# Tuning an antibody Fv against a DUF968 domain-containing protein

The target, a DUF968 domain-containing protein: MSKKRATKAERKHMDRVTALGCIVCTQLGYSDSPAGIHHIRAGQGTGQRADHYHTIPLCPIHHQTGGYGVAYHAGPQVWENNFGTESELLVQVMYELEGKKYA

The starting Fv: VH: EVKLVESEGGLVQPGSSMKFSCTASGFSLSKGYMAWVRQVPGKGLEWVANINVDGSRIDYLDSLKSRFIISRDNAKNILYLQMSSLKSEDTATYYCARVDKYLVLDYWGQGTTLTVSS VL: DIVMTQSQKFMSTSVGDRVSVTCKASQNIGNGVAWYQQKPGQSPKALIYSASNRFSGVPDRFTGSGSGTDFTLTINNVQSEDLAYFCQQVVLRRITFGGGTKLEIK

Predicted structure:
């Protein structure tokens, strides 16, 4: 579903997430790849506010256009086998955001 | 410019061990998802192993995983392949290569030849 | 494991010809194939990703097509002798290649 009405705090969080760069590109050794927001699908069933905090940064290649095994939306299970589950990557994102809290 | 250079190859006897190195320049190896691939002269390519940027995930061709070890020294910008209990079927040119955003091997070294002969 | 089969190992051709190299996957892999060129005495060079997209600097005479299990690299205006072409599945971390197809220019 669309995430149309993020609060100021939620937008700030998602800006910090995108500033990390694509988390899959980082695994592959490509830093600073421009990223958008991917709202994870694992465990989601309610709460639109929680969805904005359950986000990981993906570039267009690893989100939508990279093909089977490379883009999440081309094949989520094979993608997770290659790069990690959405939940694992979210934990990594949250760890990285805590490390940058004082910057 | 990205460049990968494998160490000198050699002729060894069956049962021997050998270690290849691959020196990276033009990029930090700490940002390199890397692989080893081998090729018997006149034949096709066979993937040997890959290793992610920090070494936390390593995959091997099943038939080689008891005898081959991929490793990396990011401070020295060097990738390694340690090979033990070598057999004549391990005779090949060995390439180090970098994996790109599409999981394609976009940069290859020039290759180094291992000959295992009795 | 995903087996990649290139059924033609050798193809005779001439400079200027159009030639098609085929690759078959043992299971449906969507567009998850890459193509490589290898010249004698050199390491492979990547040409095509995601079945049909050329890497930067690759001439447009190289065209990739197909999806699912059947893939084709079409080479227009052949210009080299003794070149080899290999396919690769890019779906699994356990990389597999086709056996290769070698062009011999008459």
């Amino acid at each position: 579903m669309s995430k149309k009405r993020a609060t100021k705090a939620e937008r700030k969080h998602m800006d910090r997430v995108t500033a990390l760069g694509c988390i899959v590109c980082t695994q592959l050794g490509y830093s600073d790849s421009p990223a958008g927001i991917h709202h994870i699908r694992a465990g989601q069933g309610t709460g639109q506010r929680a969805d904005h905090y359950h986000t990981i940064p993906l570039c267009p290649i690893h989100h939508q256009t990279g093909g089977y095994g490379v883009a999440y939306h081309a094949g989520p299970q094979v993608w997770e086998n290659n790069f990690g589950t959405e939940s694992e990557l979210l934990v990594q994102v949250m760890y990285e955001l805590e490390g940058k809290k004082y910057a | 410019e990205v460049k990968l250079v494998e160490s000198e190859g050699g002729l060894v006897q069956p049962g021997s061990s050998m270690k290849f190195s691959c020196t990276a320049s033009g990029f930090s190896l700490s940002k390199g998802y890397m692989a080893w691939v081998r090729q018997v002269p006149g034949k096709g390519l066979e993937w040997v192993a890959n290793i992610n940027v920090d070494g936390s995930r390593i995959d091997y061709l099943d038939s080689l995983k008891s005898r081959f070890i991929i490793s990396r020294d990011n401070a020295k910008n060097i990738l390694y392949l340690q090979m033990s209990s070598l057999k004549s079927e391990d005779t090949a040119t060995y390439y180090c290569a970098r994996v790109d955003k599409y999981l394609v091997l976009d940069y290859w070294g020039q290759g180094t030849t291992l000959t295992v002969s009795s | 494991d995903i087996v990649m089969t290139q059924s033609q190992k050798f193809m005779s051709t001439s400079v200027g010809d159009r030639v098609s190299v085929t690759c078959k996957a043992s299971q449906n892999i969507g567009n998850g194939v890459a193509w490589y060129q290898q010249k004698p005495g050199q390491s492979p060079k990547a040409l095509i990703y995601s079945a049909s997209n050329r890497f930067s600097g690759v001439p447009d005479r190289f065209t990739g097509s197909g999806s699912g299990t059947d893939f084709t690299l079409t080479i227009n205006n052949v210009q080299s002798e003794d070149l080899a072409y290999f396919c690769q599945q890019v779906v699994l971390r356990r990389i597999t290649f086709g056996g290769g197809t070698k062009l011999e220019i008459k």

The site combined helical target residues (C25, Q27, L28, I61, H62, G66 and N81 to F83) with loop residues (G29 to S31, S33 and G67 to V70). Binder residues carry VH or VL here, unprefixed residues are the target's, and numbering is sequential along each chain. Nothing was measured: structures and outcomes alike were computed.

At the start, CDR-H3 laid VH K101 against C25 and Y30, VH Y102 against I61 and G66, and VH L103 against L28, V70 and F83. CDR-H1 covered L28 and G29, while the VL loops reached G66, Y68 and N82. Each round changed the parent, meaning the best design so far, and was compared with it.

## Round 1: VH K31R

VH K31R left predicted affinity about where it was. In CDR-H1, arginine rested on G29 as lysine had and added a hydrogen bond to S31. That bond apparently bought little, perhaps because it only replaced bonds to water. The parent was kept.

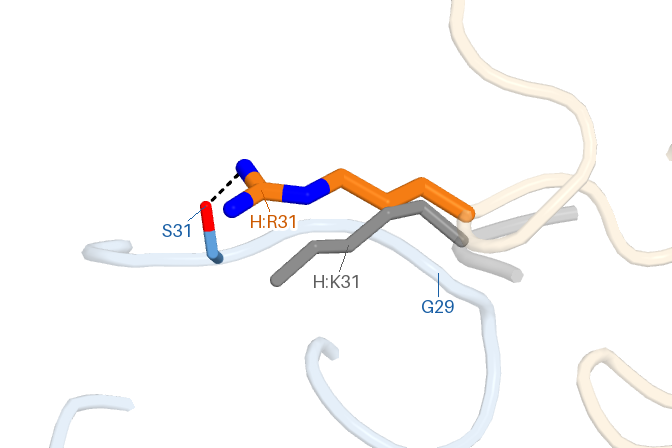
VH K31R beside G29 and S31, with the old side chain gray, the new one orange and target residues blue. Dashes in these pictures mark polar contacts in a single prediction; the discussion ignores those that don't recur across predictions.

## Round 2: VH V53M + VH L103F

The VH V53M + VH L103F mutant was expected to bind far less avidly than the parent. VH V53 in CDR-H2 had skimmed T26 to G29, and VH L103 had occupied the hydrophobic patch of L28, V70 and F83. No reliable pose emerged. Both replacements were larger, so crowding was plausible, but either could have been responsible.

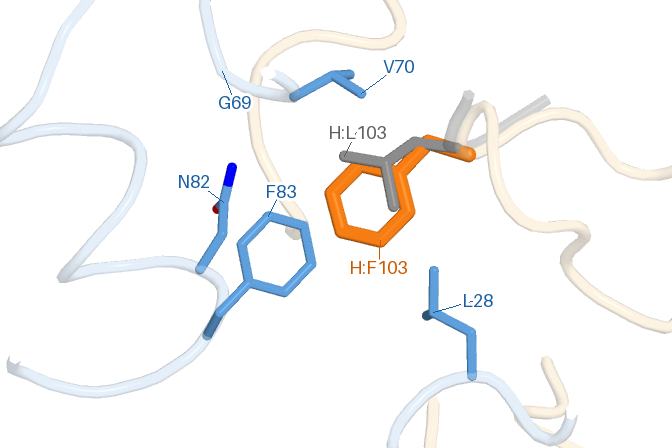
VH L103F with target L28, V70 and F83.

## Round 3: VH V53T + VL L92E

By the model's reckoning, VH V53T + VL L92E was a stronger binder, and it became the parent. Threonine, close to valine in size but more polar, kept the same light contact with T26 to G29. In CDR-L3, leucine had brushed V78 and N82, whereas glutamate brushed only N82. These marginal contacts did not explain the gain or assign it to either change.

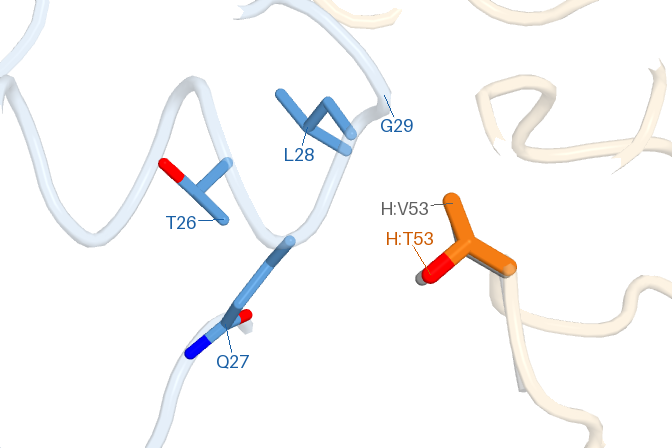
VH V53T alongside target T26 to G29.

## Round 4: VH K31R

On the new parent, VH K31R made no appreciable difference to modelled affinity. Lysine now both lay against G29 and hydrogen-bonded to S31, so arginine merely reproduced its contacts with the same charge. Lysine stayed.

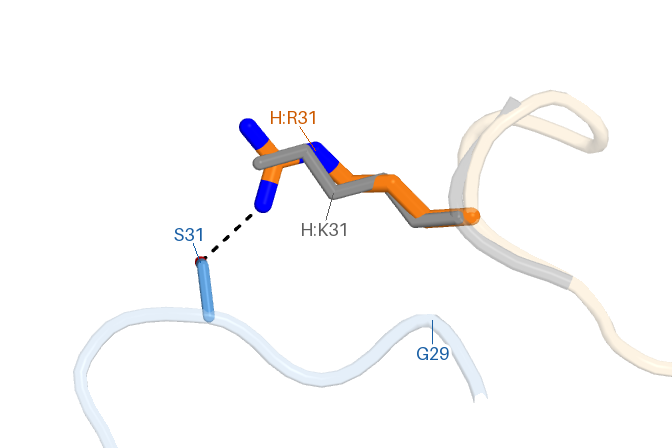
VH K31R near target G29 and S31.

## Round 5: VH Y33L + VH Y102W

The VH Y33L + VH Y102W mutant was predicted to bind much more weakly than the parent. VH Y33 had covered L28, and VH Y102 had lain over I61 and G66. The mutant could not be placed with confidence, leaving it unclear whether losing one ring or enlarging the other mattered more.

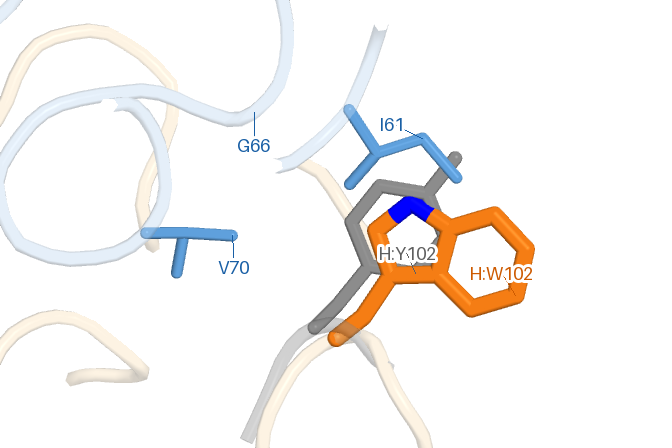
VH Y102W with target I61, G66 and V70.

## Round 6: VH T53D + VH R98I

The model judged VH T53D + VH R98I a weaker binder than the parent. Threonine's light contact along T26 to G29 shrank to Q27 with aspartate, and isoleucine lost the glancing contact that VH R98 in CDR-H3 had made with Y30. VH K31 also came off G29, suggesting that one or both charge changes unsettled this edge of the interface.

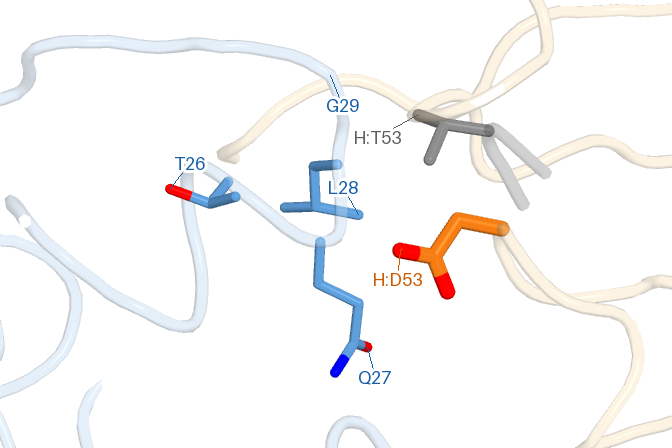
VH T53D beside target T26 to G29.

## Round 7: VH G32L + VL R93Y

VH G32L + VL R93Y sharply weakened predicted affinity. VH G32 in CDR-H1 had grazed G29, but leucine found no stable contact, and VH K31 lost its packing there. In CDR-L3, tyrosine kept the main-chain hydrogen bond to N82 but lacked arginine's bond to the N81 backbone. Either a distorted CDR-H1 or that missing bond could have contributed.

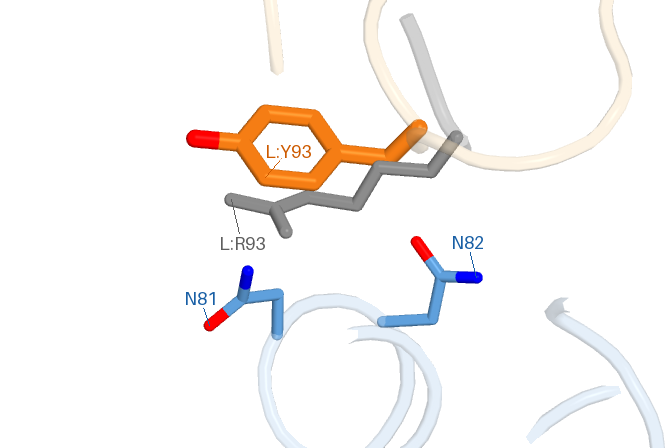
VL R93Y next to target N81 and N82.

## Round 8: VH K101I

The VH K101I mutant was expected to bind much as the parent did, and was not kept. Isoleucine gave up lysine's packing on C25 and hydrogen bond to S33, but retained the Y30 contact and the main-chain bond to H62. It also leaned on H62, while VH R98 gained a hydrogen bond to Y30. The trade seemed even, implying that the charge was dispensable.

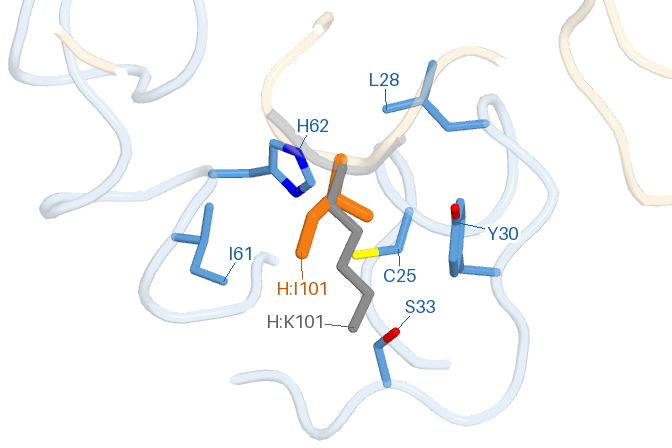
VH K101I among target C25, Y30, S33 and H62.

## Round 9: VH K31Y + VH Y102W

As modelled, VH K31Y + VH Y102W was a far weaker binder than the parent. The old residues had engaged G29 and S31, and I61 and G66, respectively; the new pair gave no trustworthy pose. VH Y102W was shared with round 5, making its bulk a suspect, although it had not been tested alone.

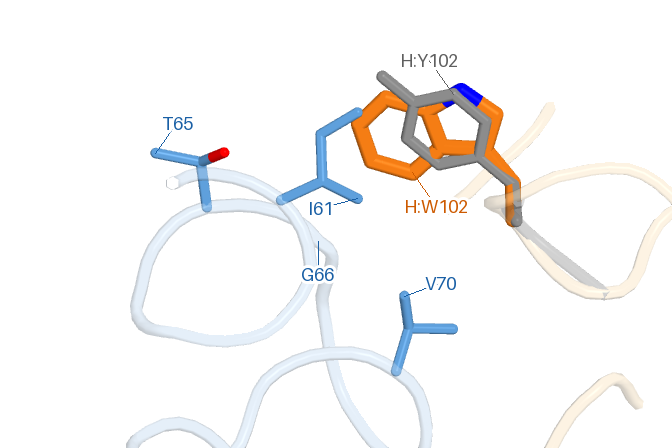
VH Y102W near target I61, T65, G66 and V70.

## Round 10: VH T53A + VH K101I

VH T53A + VH K101I lowered computed affinity. Alanine replaced threonine's loose contacts with a backbone-to-backbone hydrogen bond to Q27, isoleucine sat as in round 8, and VL V91 lost its main-chain bond to N82. Since VH K101I alone had been neutral, the cost probably came from trimming VH T53, either by itself or in combination.

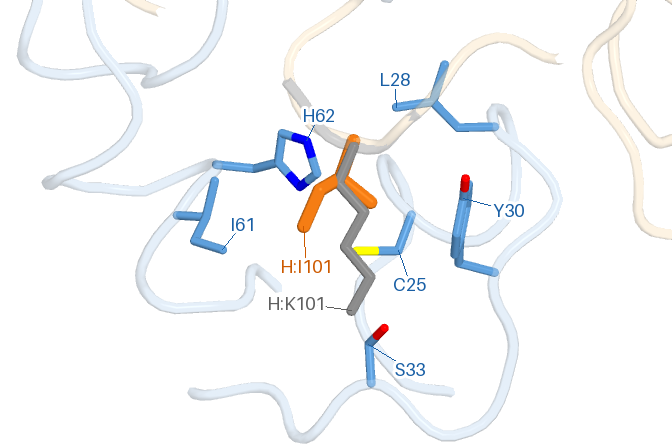
VH K101I with target C25, Y30, S33 and H62.

## Round 11: VH Y102R + VL I29R

The VH Y102R + VL I29R mutant was predicted to bind about as avidly as the parent, which stayed. VH R102 held I61 but not G66, and VL R29 in CDR-L1 only brushed Y68, as isoleucine had. VH V99 and VL E92 gained main-chain hydrogen bonds to Y30 and N82, respectively. These may have offset losses elsewhere: VH K31 no longer packed against G29, and VL V91 gave up its Y68 packing and N82 bond.

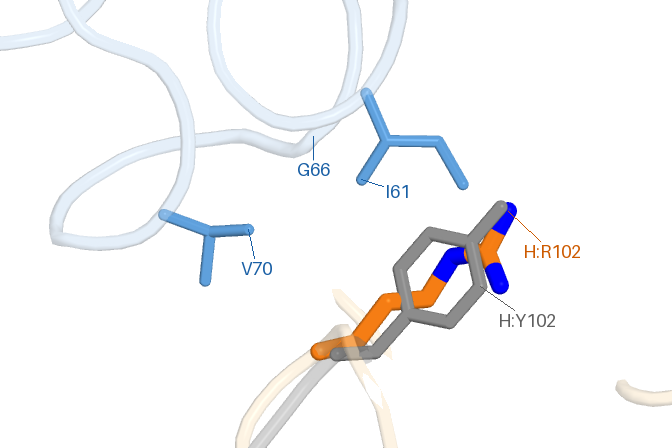
VH Y102R beside target I61, G66 and V70.

## Round 12: VH G32S

By the model's estimate, VH G32S was a far weaker binder than the parent. Serine added a faint L28 contact to glycine's faint one with G29, and VH K31 gained a backbone-to-backbone bond to G29, so the contacts did not explain the drop. CDR-H1 may have needed glycine's small size or unusual backbone freedom, which would also fit round 7.

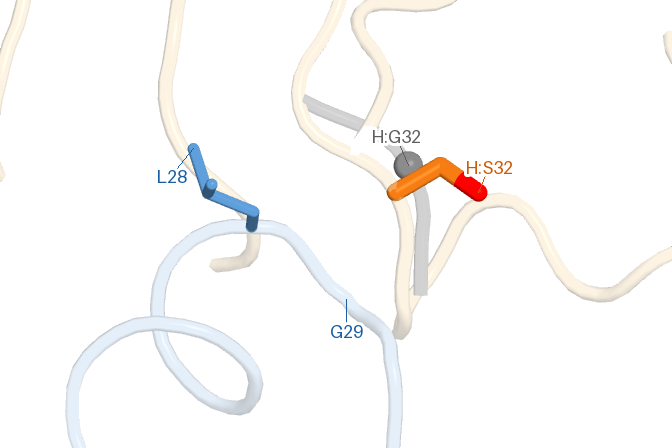
VH G32S next to target L28 and G29.

## Round 13: VH Y102M

VH Y102M weakened predicted affinity. Methionine kept tyrosine's contacts with I61 and G66 and also reached V70, while VH R98 gained a hydrogen bond to Y30. Nothing there accounted for the loss. Tyrosine's shape or polar tip may have mattered more than extra hydrophobic reach.

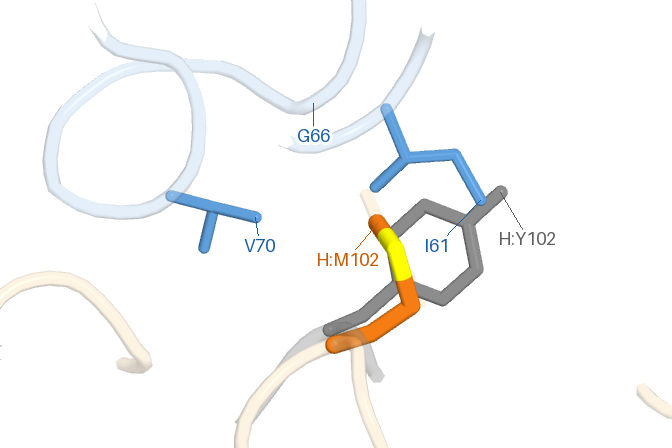
VH Y102M with target I61, G66 and V70.

## Round 14: VH L103F + VL R93K

The VH L103F + VL R93K mutant was expected to bind far less tightly than the parent. Leucine had nestled against L28, V70 and F83, and VL R93 had hydrogen-bonded to N81 and N82. As in round 2, no dependable pose appeared. Phenylalanine was plausibly too large for the patch, though each time it came with another change.

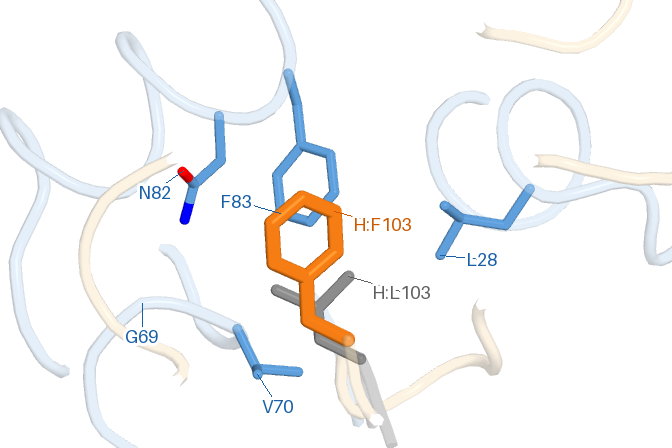
VH L103F among target L28, V70, N82 and F83.

## Round 15: VH K101I + VL R94P

The model rated VH K101I + VL R94P about as good a binder as the parent, and neither change was kept. Isoleucine again traded the C25 and S33 contacts for packing on H62, with VH R98 bonding to Y30. Neither VL R94 nor proline steadily touched the target. VL V91 and VL R93 lost their main-chain bonds to N82, perhaps because proline reshaped CDR-L3, at no evident net cost.

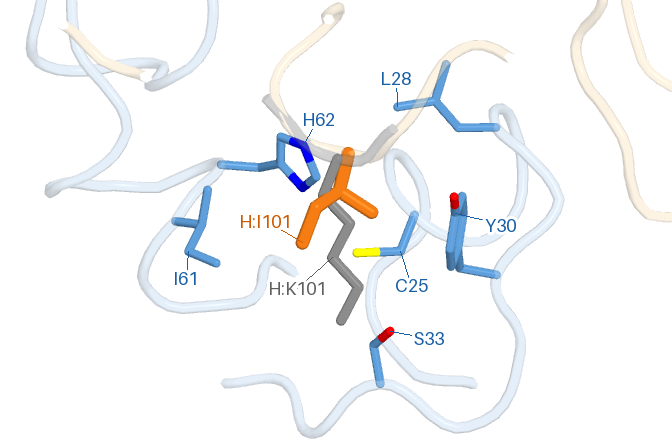
VH K101I near target C25, Y30, S33 and H62.

## Round 16: VH K31R + VL V91N

VH K31R + VL V91N improved predicted affinity, and both changes were carried forward. Arginine preserved lysine's contacts with G29 and S31. In CDR-L3, valine had pressed against Y68 and V78 and bonded through its backbone to N82, whereas asparagine only skimmed those residues. The neutral result for VH K31R on this same parent pointed to VL V91N or the pairing, but the thinner contacts offered no explanation.

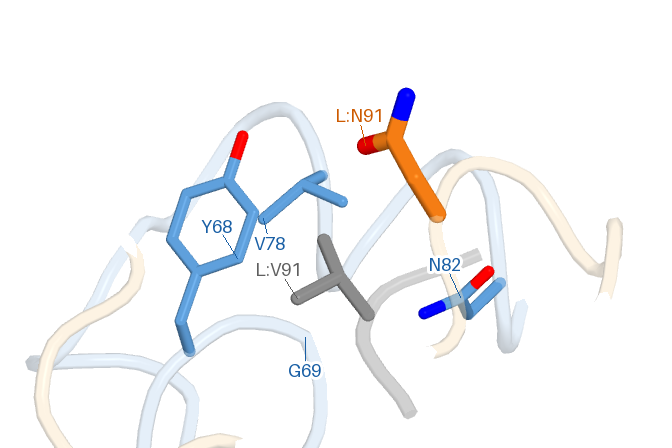
VL V91N with target Y68, G69, V78 and N82.

## Round 17: VL E92L

The VL E92L mutant was expected to bind more avidly than the parent, and replaced it. Glutamate had rested on N81; the restored leucine settled against L28, N82 and F83, keeping the main-chain bond to N82. VH K101 gained a hydrogen bond to S33, while VL R93 lost its hydrogen bonding to N82. Leucine probably suited the nonpolar L28 and F83 surface better than a carboxylate. It had scarcely reached the target at the start, so its fit seemed to depend on the intervening changes.

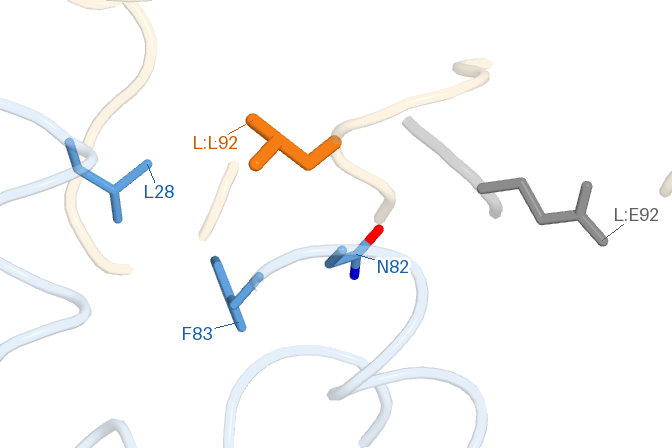
VL E92L with target L28, N82 and F83, the old binder laid onto the new pose.

## Round 18: VH V99M

As computed, VH V99M was roughly as good a binder as the parent. Valine in CDR-H3 had grazed Y30, and methionine formed a main-chain hydrogen bond to it. The longer side chain apparently added no useful packing, and valine stayed.

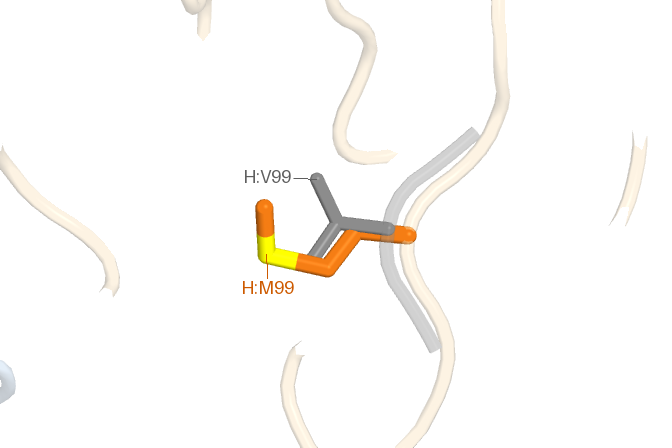
VH V99M, with no target residue close enough to be drawn.

## The final design

The best design came from round 17. It differed from the start by VH K31R + VH V53T + VL V91N, with VL L92 restored, and was predicted to bind far better, through a confidently modelled interface.

Its sequence: VH: EVKLVESEGGLVQPGSSMKFSCTASGFSLSRGYMAWVRQVPGKGLEWVANINTDGSRIDYLDSLKSRFIISRDNAKNILYLQMSSLKSEDTATYYCARVDKYLVLDYWGQGTTLTVSS VL: DIVMTQSQKFMSTSVGDRVSVTCKASQNIGNGVAWYQQKPGQSPKALIYSASNRFSGVPDRFTGSGSGTDFTLTINNVQSEDLAYFCQQVNLRRITFGGGTKLEIK

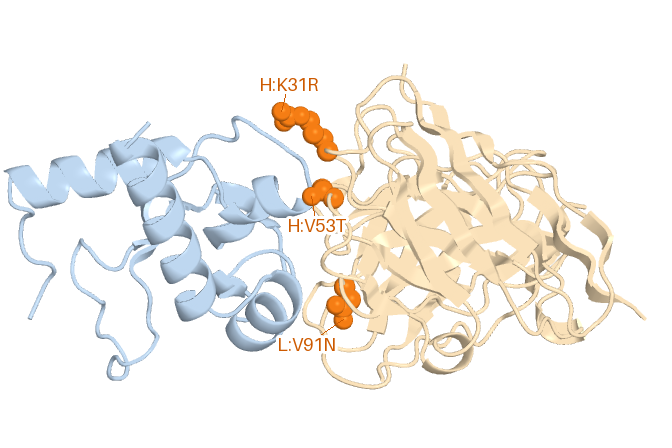
The final complex, with the target pale blue, the binder pale orange and side chains that differ from the start as orange spheres.

## What this target wants from a binder

The predictions favored leucines at VH 103 and VL 92 on the hydrophobic surface around L28 and F83, with VH Y33 also covering L28. VH Y102 lay over I61 and G66; methionine was poorer there, and arginine held level in the one pairing tried. VH 101 accepted lysine or isoleucine, both packing against Y30 and bonding through the backbone to H62.

Around that core, they favored glycine at VH 32 and accepted lysine or arginine at VH 31, facing G29 and S31. The compact polar residues VH T53 and VL N91 arrived in successful pairs, without being tested alone. VL I29 lay against Y68, while VL N31 and VL S50, never varied, hydrogen-bonded to the backbones of Y68 and G66.

The predictions argued most clearly against adding even a small side chain at VH 32. On evidence from paired changes only, they also disfavored phenylalanine at VH 103, tryptophan at VH 102, and methionine, aspartate or alanine at VH 53. Overall, they favored covering the hydrophobic patch with side chains of moderate size, while an extra hydrogen bond was no assurance of stronger predicted binding.